Biochemist: The target is the IIA subunit of a mannose/fructose/sorbose family PTS system from Bacillaceae: MLEFKNLKGVGIEMKAIVVTTHGTLCKGLLETAEMMVGHLENTFSLSLDGEGITKFSESMDKLITDLKNNYDEILILCDLKGGSPYNESMKHFLLNQDVVKVVAGVNLPMFVEVYIQLQSVSLDELHKLAIETGQQSISN

The binder is a nanobody, numbered sequentially, which starts as: QVQLVESGGALVQPGGSLRLSCAASGFTSNFYAMRWYRQAPGKEREWVAGMGAIVGITSYEDSVKGRFTISRDDARNTVYLQMNSLKPEDTAVYYCNVLFRRDYWGQGTQVTVSS

Predicted complex (target, then binder):
């Protein structure tokens, strides 16, 4: 289990979040998160819409390429494991496993927790935190 | 203006207990992560315990696991660190840290464990 051992800025890479989903779910999540925590920085979204998978794939490639110019690491949060946003994101993870991590099954608590701690923990710790928070937020 | 004020540090004997408090003010929401750090003389500040912002997932440094408990009281805007079975190696200045987009730090409270 990774702990929160790093002090701010020490040994921590600059990270971006990408939320990518079928339709506008990603936009709704980000709008709602802004109501909770204010203006979002270092956060990007990509919606799979009716223009098809080829266009989506090209947009994802451009987004990730552009982000690598400004960020050291990227955490991608997807709606559905096995869906096209997830599959396209996993291509980037497999090409650069130290730079990109992917989580499926995004929900609002997962995003907000990741956002708050984005630059304060390592990418591996953030990846585990996303999964734990998303799972534990589901309750009766 | 965000302010963090720690209290509860004291001199205690080995095996004793203390509860540290961190009163938080100036935050406009409850969505912030809470952490406790400590710094012994001549050493770097080290993470001790943390609590996530949303569902309150807690985590602990291995040497305090089972002895220390982090908790929060939203009505009082206060975070606690319950420290049981204290050992001389727990002697340090304890710092409250709140993460909300950036880190906020308190001034620290001294804990001394000695016979």
């Amino acid at each position: 289990m990774l702990e929160f051992k790093n002090l701010k800025g020490v040994g921590i890479e600059m990270k971006a979040i990408v939320v990518t989903t079928h339709g506008t779910l990603c936009k709704g999540l980000l709008e709602t998160a802004e109501m909770m925590v204010g203006h979002l920085e270092n956060t990007f979204s990509l919606s799979l819409d009716g223009e098809g998978i080829t266009k989506f794939s090209e947009s994802m490639d451009k987004l990730i390429t552009d982000l690598k110019n400004n960020y050291d690491e990227i955490l991608i949060l997807c709606d559905l494991k096995g869906g096209s946003p997830y599959n396209e994101s996993m291509k980037h993870f497999l090409l650069n496993q130290d730079v990109v991590k992917v989580v499926a099954g995004v929900n609002l608590p997962m995003f907000v927790e990741v956002y708050i701690q984005l630059q304060s923990v390592s990418l591996d710790e953030l990846h585990k935190l996303a999964i734990e928070t998303g799972q534990q937020s589901i309750s009766n | 203006q965000v302010q963090l004020v720690e209290s509860g540090g004291a001199l205690v004997q080995p095996g004793g207990s203390l509860r540290l408090s961190c009163a938080a003010s100036g935050f406009t929401s409850n969505f912030y992560a809470m952490r406790w750090y400590r710094q012994a003389p001549g050493k770097e500040r080290e993470w001790v315990a943390g609590m996530g912002a949303i569902v309150g997932i807690t985590s602990y440094e291995d040497s305090v696991k089972g002895r220390f408990t982090i908790s929060r009281d939203d009505a009082r805007n206060t975070v606690y660190l319950q420290m049981n079975s204290l050992k001389p190696e727990d002697t340090a200045v304890y710092y409250c840290n709140v993460l909300f987009r950036r880190d906020y730090w308190g001034q620290g409270t001294q804990v001394t464990v000695s016979s």

Where does it sit?

Structural biologist: On a largely helical surface. Its CDR2 lies against target Pro109, Val112, Glu113 and the stretch from Glu132 to Ser137. CDR1 and CDR3 reach target Met36, Val37, Ile116 and Gln117, while the framework meets the target's N-terminal loop. All structures and effects here come from computed predictions, not measurements.

Biochemist: What does L99Y+D103N do in CDR3?

Structural biologist: The modelled interface is essentially unchanged, so the starting design stays. Tyr99 keeps leucine's contact with target Ile116 but trades Gln117 for Ser120, which Asp103 grazed and Asn103 leaves. Binder Arg35 gains a hydrogen bond and Arg101 loses one, so the changes may cancel.

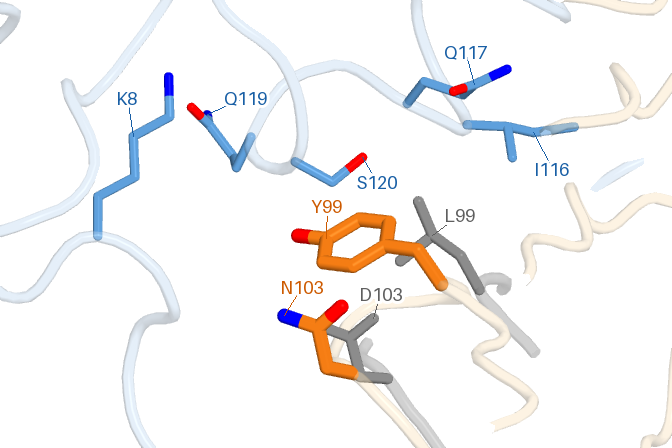
L99Y+D103N near target Ile116, Gln117 and Ser120, with old side chains gray, new ones orange and target residues blue. The close-ups each come from a single predicted structure, whose polar contacts are dashed; the text goes by what most predictions agree on, which may be fewer bonds.

Biochemist: And A33G+R101K?

Structural biologist: Predicted affinity falls. In CDR1, Ala33 rested on target Gln117, whereas glycine, lacking the methyl, only skims Ile116. In CDR3, Lys101 touches target Gly38 but loses arginine's hydrogen bond to the His39 backbone. Either loss could matter.

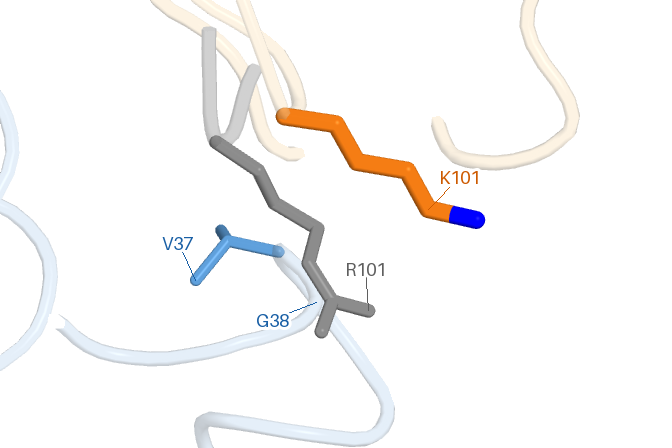
R101K beside target Val37 and Gly38, with the old binder laid onto the new pose.

Biochemist: How does F31W+G52R fare?

Structural biologist: It comes out behind in the prediction, with no reliable placement. Phe31 in CDR1 lay against target Met36, and Gly52 in CDR2 sat just off Glu113 and Gln117. Both swaps add bulk, so crowding is plausible.

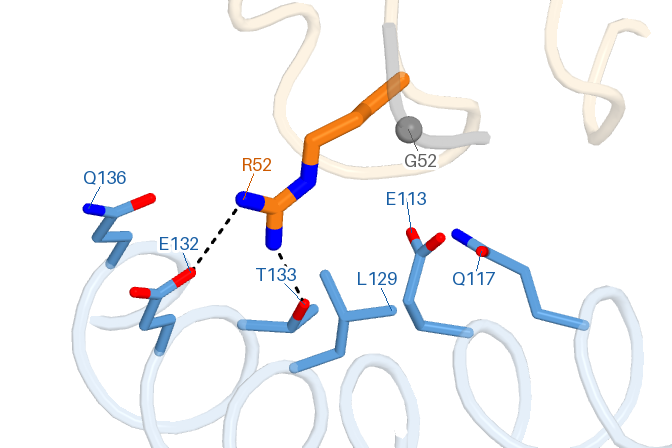
G52R amid target Glu113, Gln117 and Thr133.

Biochemist: What about G52A+L99M?

Structural biologist: Predicted affinity holds level, and neither swap is kept. Ala52, like glycine, only brushes the target, so a methyl seems to fit. Flexible Met99 retains target Ile116 and Gln117 and adds Ser120. Again binder Arg35 gains a hydrogen bond while Arg101 loses one.

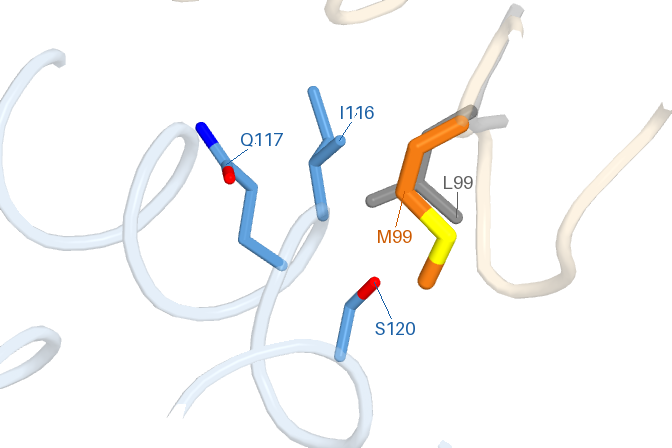
L99M against target Ile116, Gln117 and Ser120.

Biochemist: And I57Y+L99R?

Structural biologist: The modelled interface deteriorates sharply, leaving the pose uncertain. Ile57 in CDR2 lay along target Glu132, Thr133 and Gln136. A ring may not fit there, or a charge at binder position 99 may suit hydrophobic target Ile116 poorly.

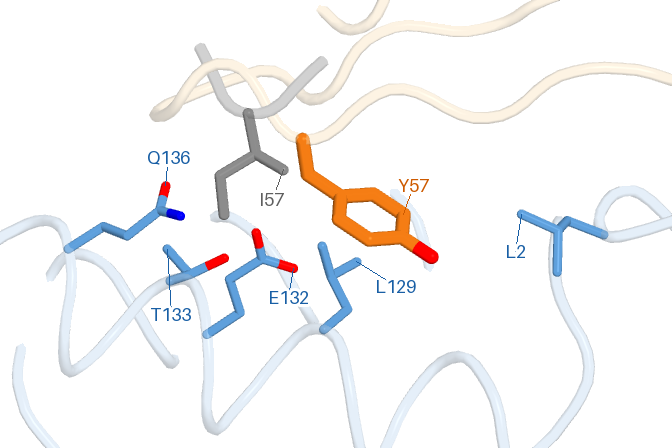
I57Y near target Glu132, Thr133 and Gln136.

Biochemist: What happens with G52E+I54T in CDR2?

Structural biologist: Predicted affinity decreases steeply, and the model cannot settle on a pose. Ile54 covered target Pro109, Val112 and Glu113, and threonine offers that patch less hydrophobic surface. Glu52 might also repel target Glu113.

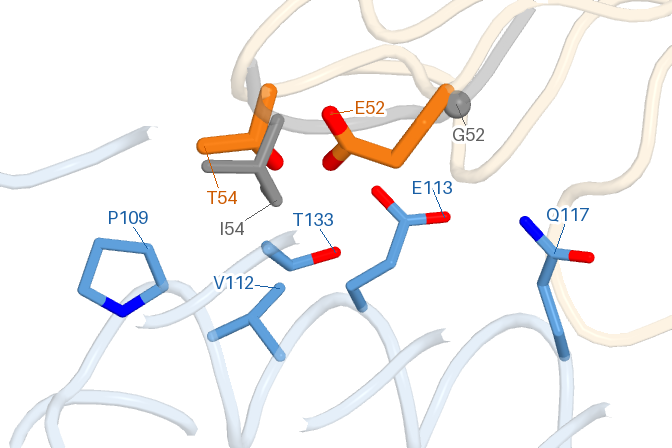
G52E+I54T laid onto the earlier design's pose, near target Pro109, Val112 and Glu113.

Biochemist: And R35N+G52F?

Structural biologist: It scores far below the starting design, again without a trustworthy pose. Arg35 in CDR1 lightly touched target Gln117 and Ser120, and asparagine has less reach. Every large residue at binder position 52 has accompanied a loss, suggesting little room, though each came with another swap.

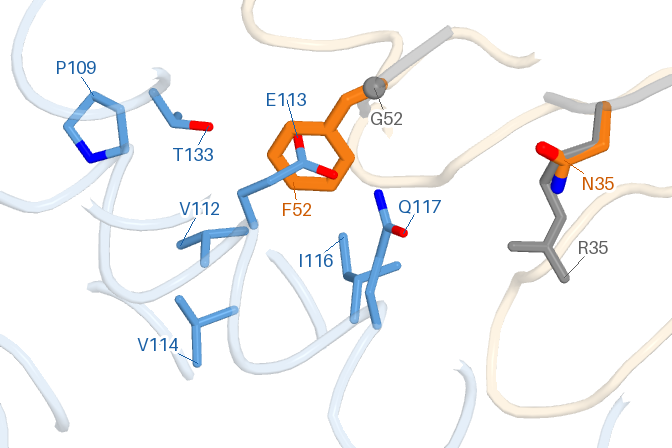
G52F+R35N laid onto the earlier design's pose, near target Glu113, Ile116 and Gln117.

Biochemist: How about R35S+I57L?

Structural biologist: Predicted affinity decreases. Leu57 meets target Glu132, Thr133 and Gln136 as isoleucine did, while short Ser35 loses arginine's faint contacts. That points tentatively to Arg35, although leucine's different branching could matter.

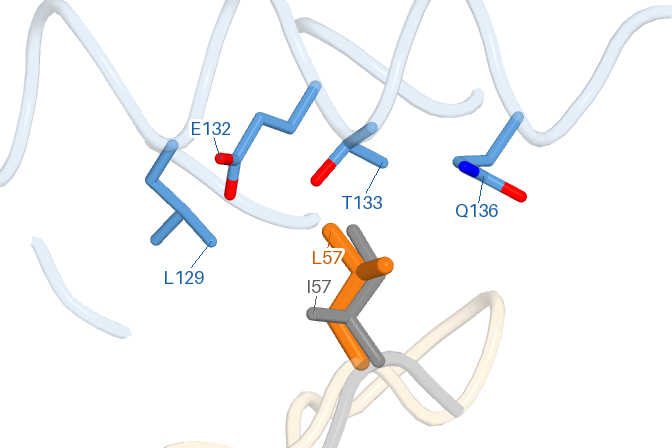
I57L along target Glu132, Thr133 and Gln136.

Biochemist: What does S59W+F100Y give?

Structural biologist: A tie in the prediction, so it is set aside. Ser59 in CDR2 had no consistent partner, whereas tryptophan reaches hydrophobic target Leu2, Phe4 and Leu129. But Tyr100 in CDR3 gives up phenylalanine's contact with target Val37, and binder Val55 loses target Gln136, possibly offsetting a gain.

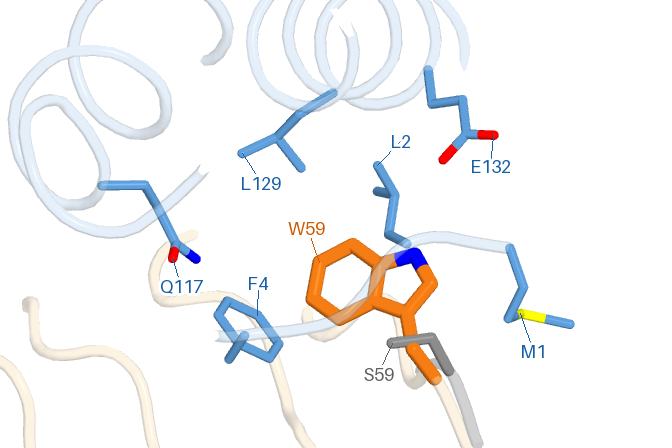
S59W beside target Leu2, Phe4 and Leu129.

Biochemist: And R35K+S59N?

Structural biologist: This variant scores below the starting design, and its placement is too uncertain for contacts to explain why. Lysine keeps the positive charge, so binder position 35 may need arginine's reach or hydrogen-bonding groups, unless Asn59 is responsible.

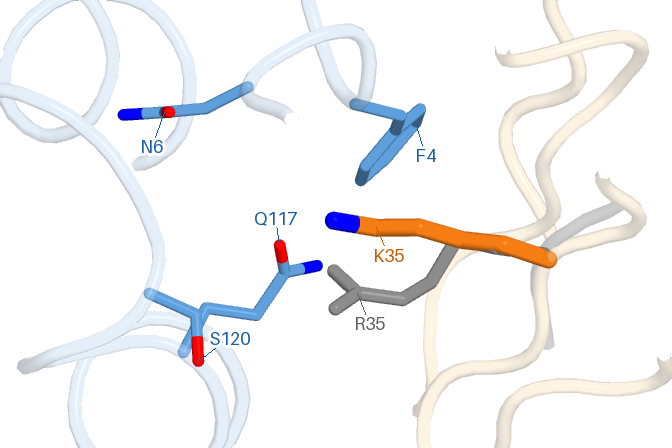
R35K near target Phe4, Gln117 and Ser120.

Biochemist: What about I54M+S59Y?

Structural biologist: The modelled interface improves, making this the best design so far. Met54 preserves isoleucine's contacts with target Pro109, Val112 and Glu113, including the backbone hydrogen bond. Unlike serine, Tyr59 reaches target Leu2 and Leu129 and hydrogen-bonds to Glu132, although binder Ala53 and Ile57 each shed a contact. A ring with a polar tip plausibly suits that mixed surface, but neither swap is tested alone.

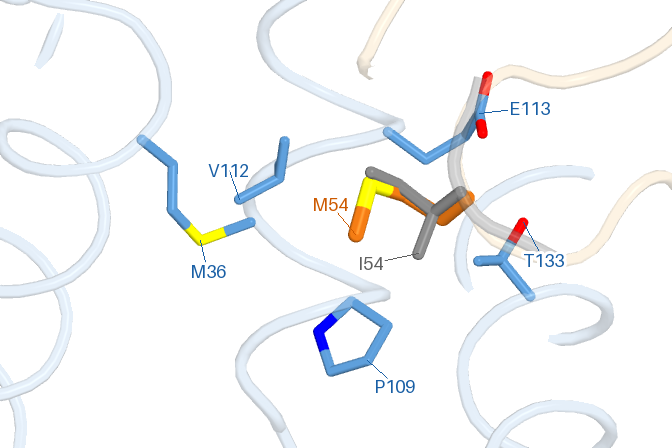
I54M against target Pro109, Val112 and Glu113.

Biochemist: From there, what does G50L+Y59H do?

Structural biologist: It comes out behind the best design so far in the prediction. Leu50 in CDR2 reaches target Leu2, which glycine did not. His59 keeps target Leu2 and the hydrogen bond to Glu132 but loses Leu129. The smaller ring may cover too little, or leucine may crowd it.

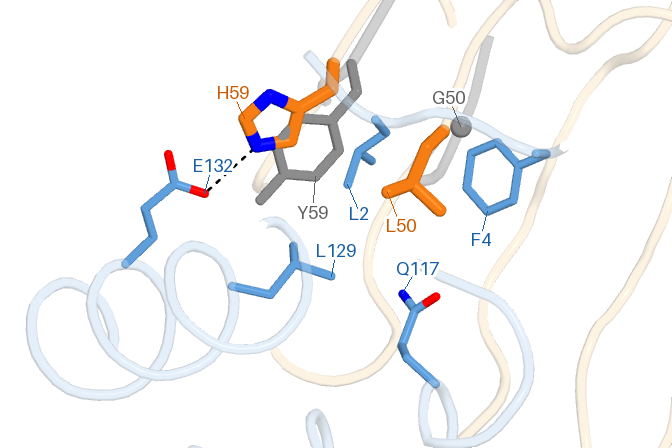
G50L+Y59H near target Leu2, Leu129 and Glu132.

Biochemist: And L99V+D103Q?

Structural biologist: Predicted affinity rises substantially, and both swaps join the best design so far. Leu99 was touching only target Ile116, while compact Val99 meets Gln117 too. Asp103 had no stable contact, but longer, neutral Gln103 hydrogen-bonds to the target's Leu7 backbone and rests on Ser120. Binder Phe31 and Ala33 gain contacts, suggesting closer seating. That comes despite binder Tyr59 losing target Leu129, binder Arg101 losing a hydrogen bond to the target's Val37 backbone, and binder Asp62 nearing the like-charged target Glu3.

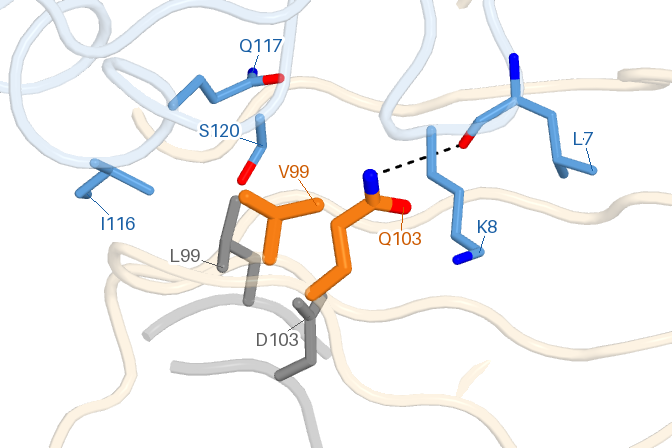
L99V+D103Q near target Leu7, Ile116, Gln117 and Ser120.

Biochemist: How does Y59F+Q103E compare?

Structural biologist: The modelled interface deteriorates. Phe59 keeps target Leu2 and Phe4 but exchanges Glu132 for Leu129. Glu103 stays by target Ser120 but loses the bond to the Leu7 backbone, probably because a carboxylate cannot donate a hydrogen bond as an amide can. Either swap could carry the cost.

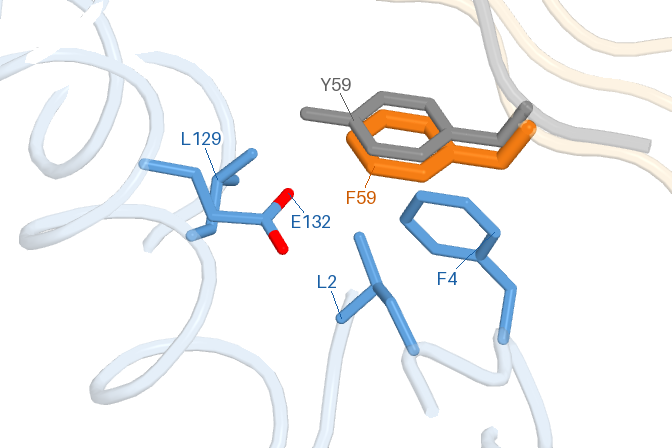
Y59F among target Leu2, Phe4, Leu129 and Glu132.

Biochemist: And V99L+R102S?

Structural biologist: Predicted affinity falls a long way. Leu99 adds target Ser120 to valine's contacts, yet binder Ala33 and Arg35 both lose their hold on target Gln117. Ser102 in CDR3 also loses arginine's glancing contact with target Ser120. Leucine may prop CDR1 away, though Arg102 could matter more than its contacts suggest.

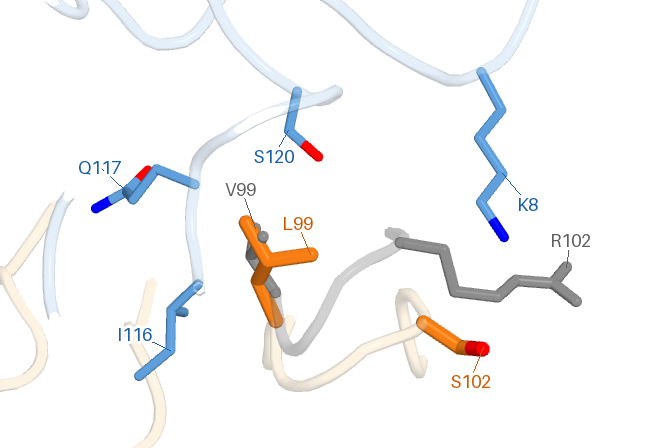
V99L+R102S near target Ile116, Gln117 and Ser120.

Biochemist: Which design is best overall?

Structural biologist: The one carrying I54M+S59Y+L99V+D103Q, which scores far above the start and has a confidently predicted interface: QVQLVESGGALVQPGGSLRLSCAASGFTSNFYAMRWYRQAPGKEREWVAGMGAMVGITYYEDSVKGRFTISRDDARNTVYLQMNSLKPEDTAVYYCNVVFRRQYWGQGTQVTVSS

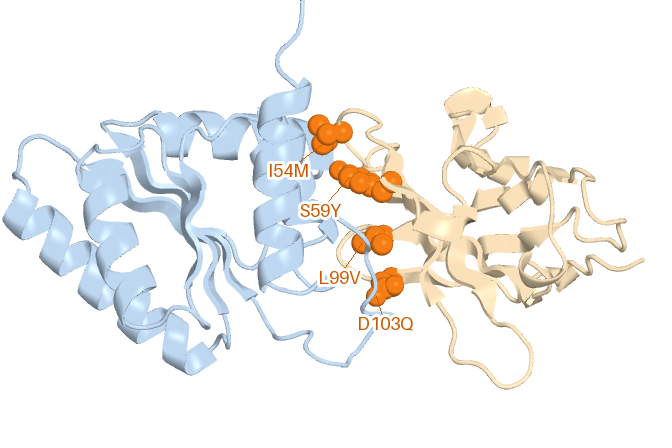
The final complex, with the target pale blue, the binder pale orange and the changed side chains as orange spheres.

Biochemist: So what does this target want from a binder?

Structural biologist: The predictions favor hydrophobic cover with a few well-placed hydrogen bonds. In CDR2, that means methionine or isoleucine at 54 over target Pro109 and Val112, backbone bonds to target Glu113, and Val55 and Ile57 along the helix bearing target Gln136. They prefer tyrosine at 59, spanning target Leu2, Phe4 and Glu132.

Around target Ile116 and Gln117, they favor compact Ala33 and Val99, with Arg35 and Arg101 making hydrogen bonds. Binder Phe31 and Phe100 cover the target's Met36 and Val37 patch. Framework Tyr37 and Trp47 meet the N-terminal loop, where Gln103 supplies a neutral donor to the target's Leu7 backbone.

They disfavor anything larger than alanine at binder position 52, replacing Arg35, and an acid at 103, and they give reason for caution with arginine at 99 or serine at 102. Since every swap came paired, these single-position preferences remain inferences.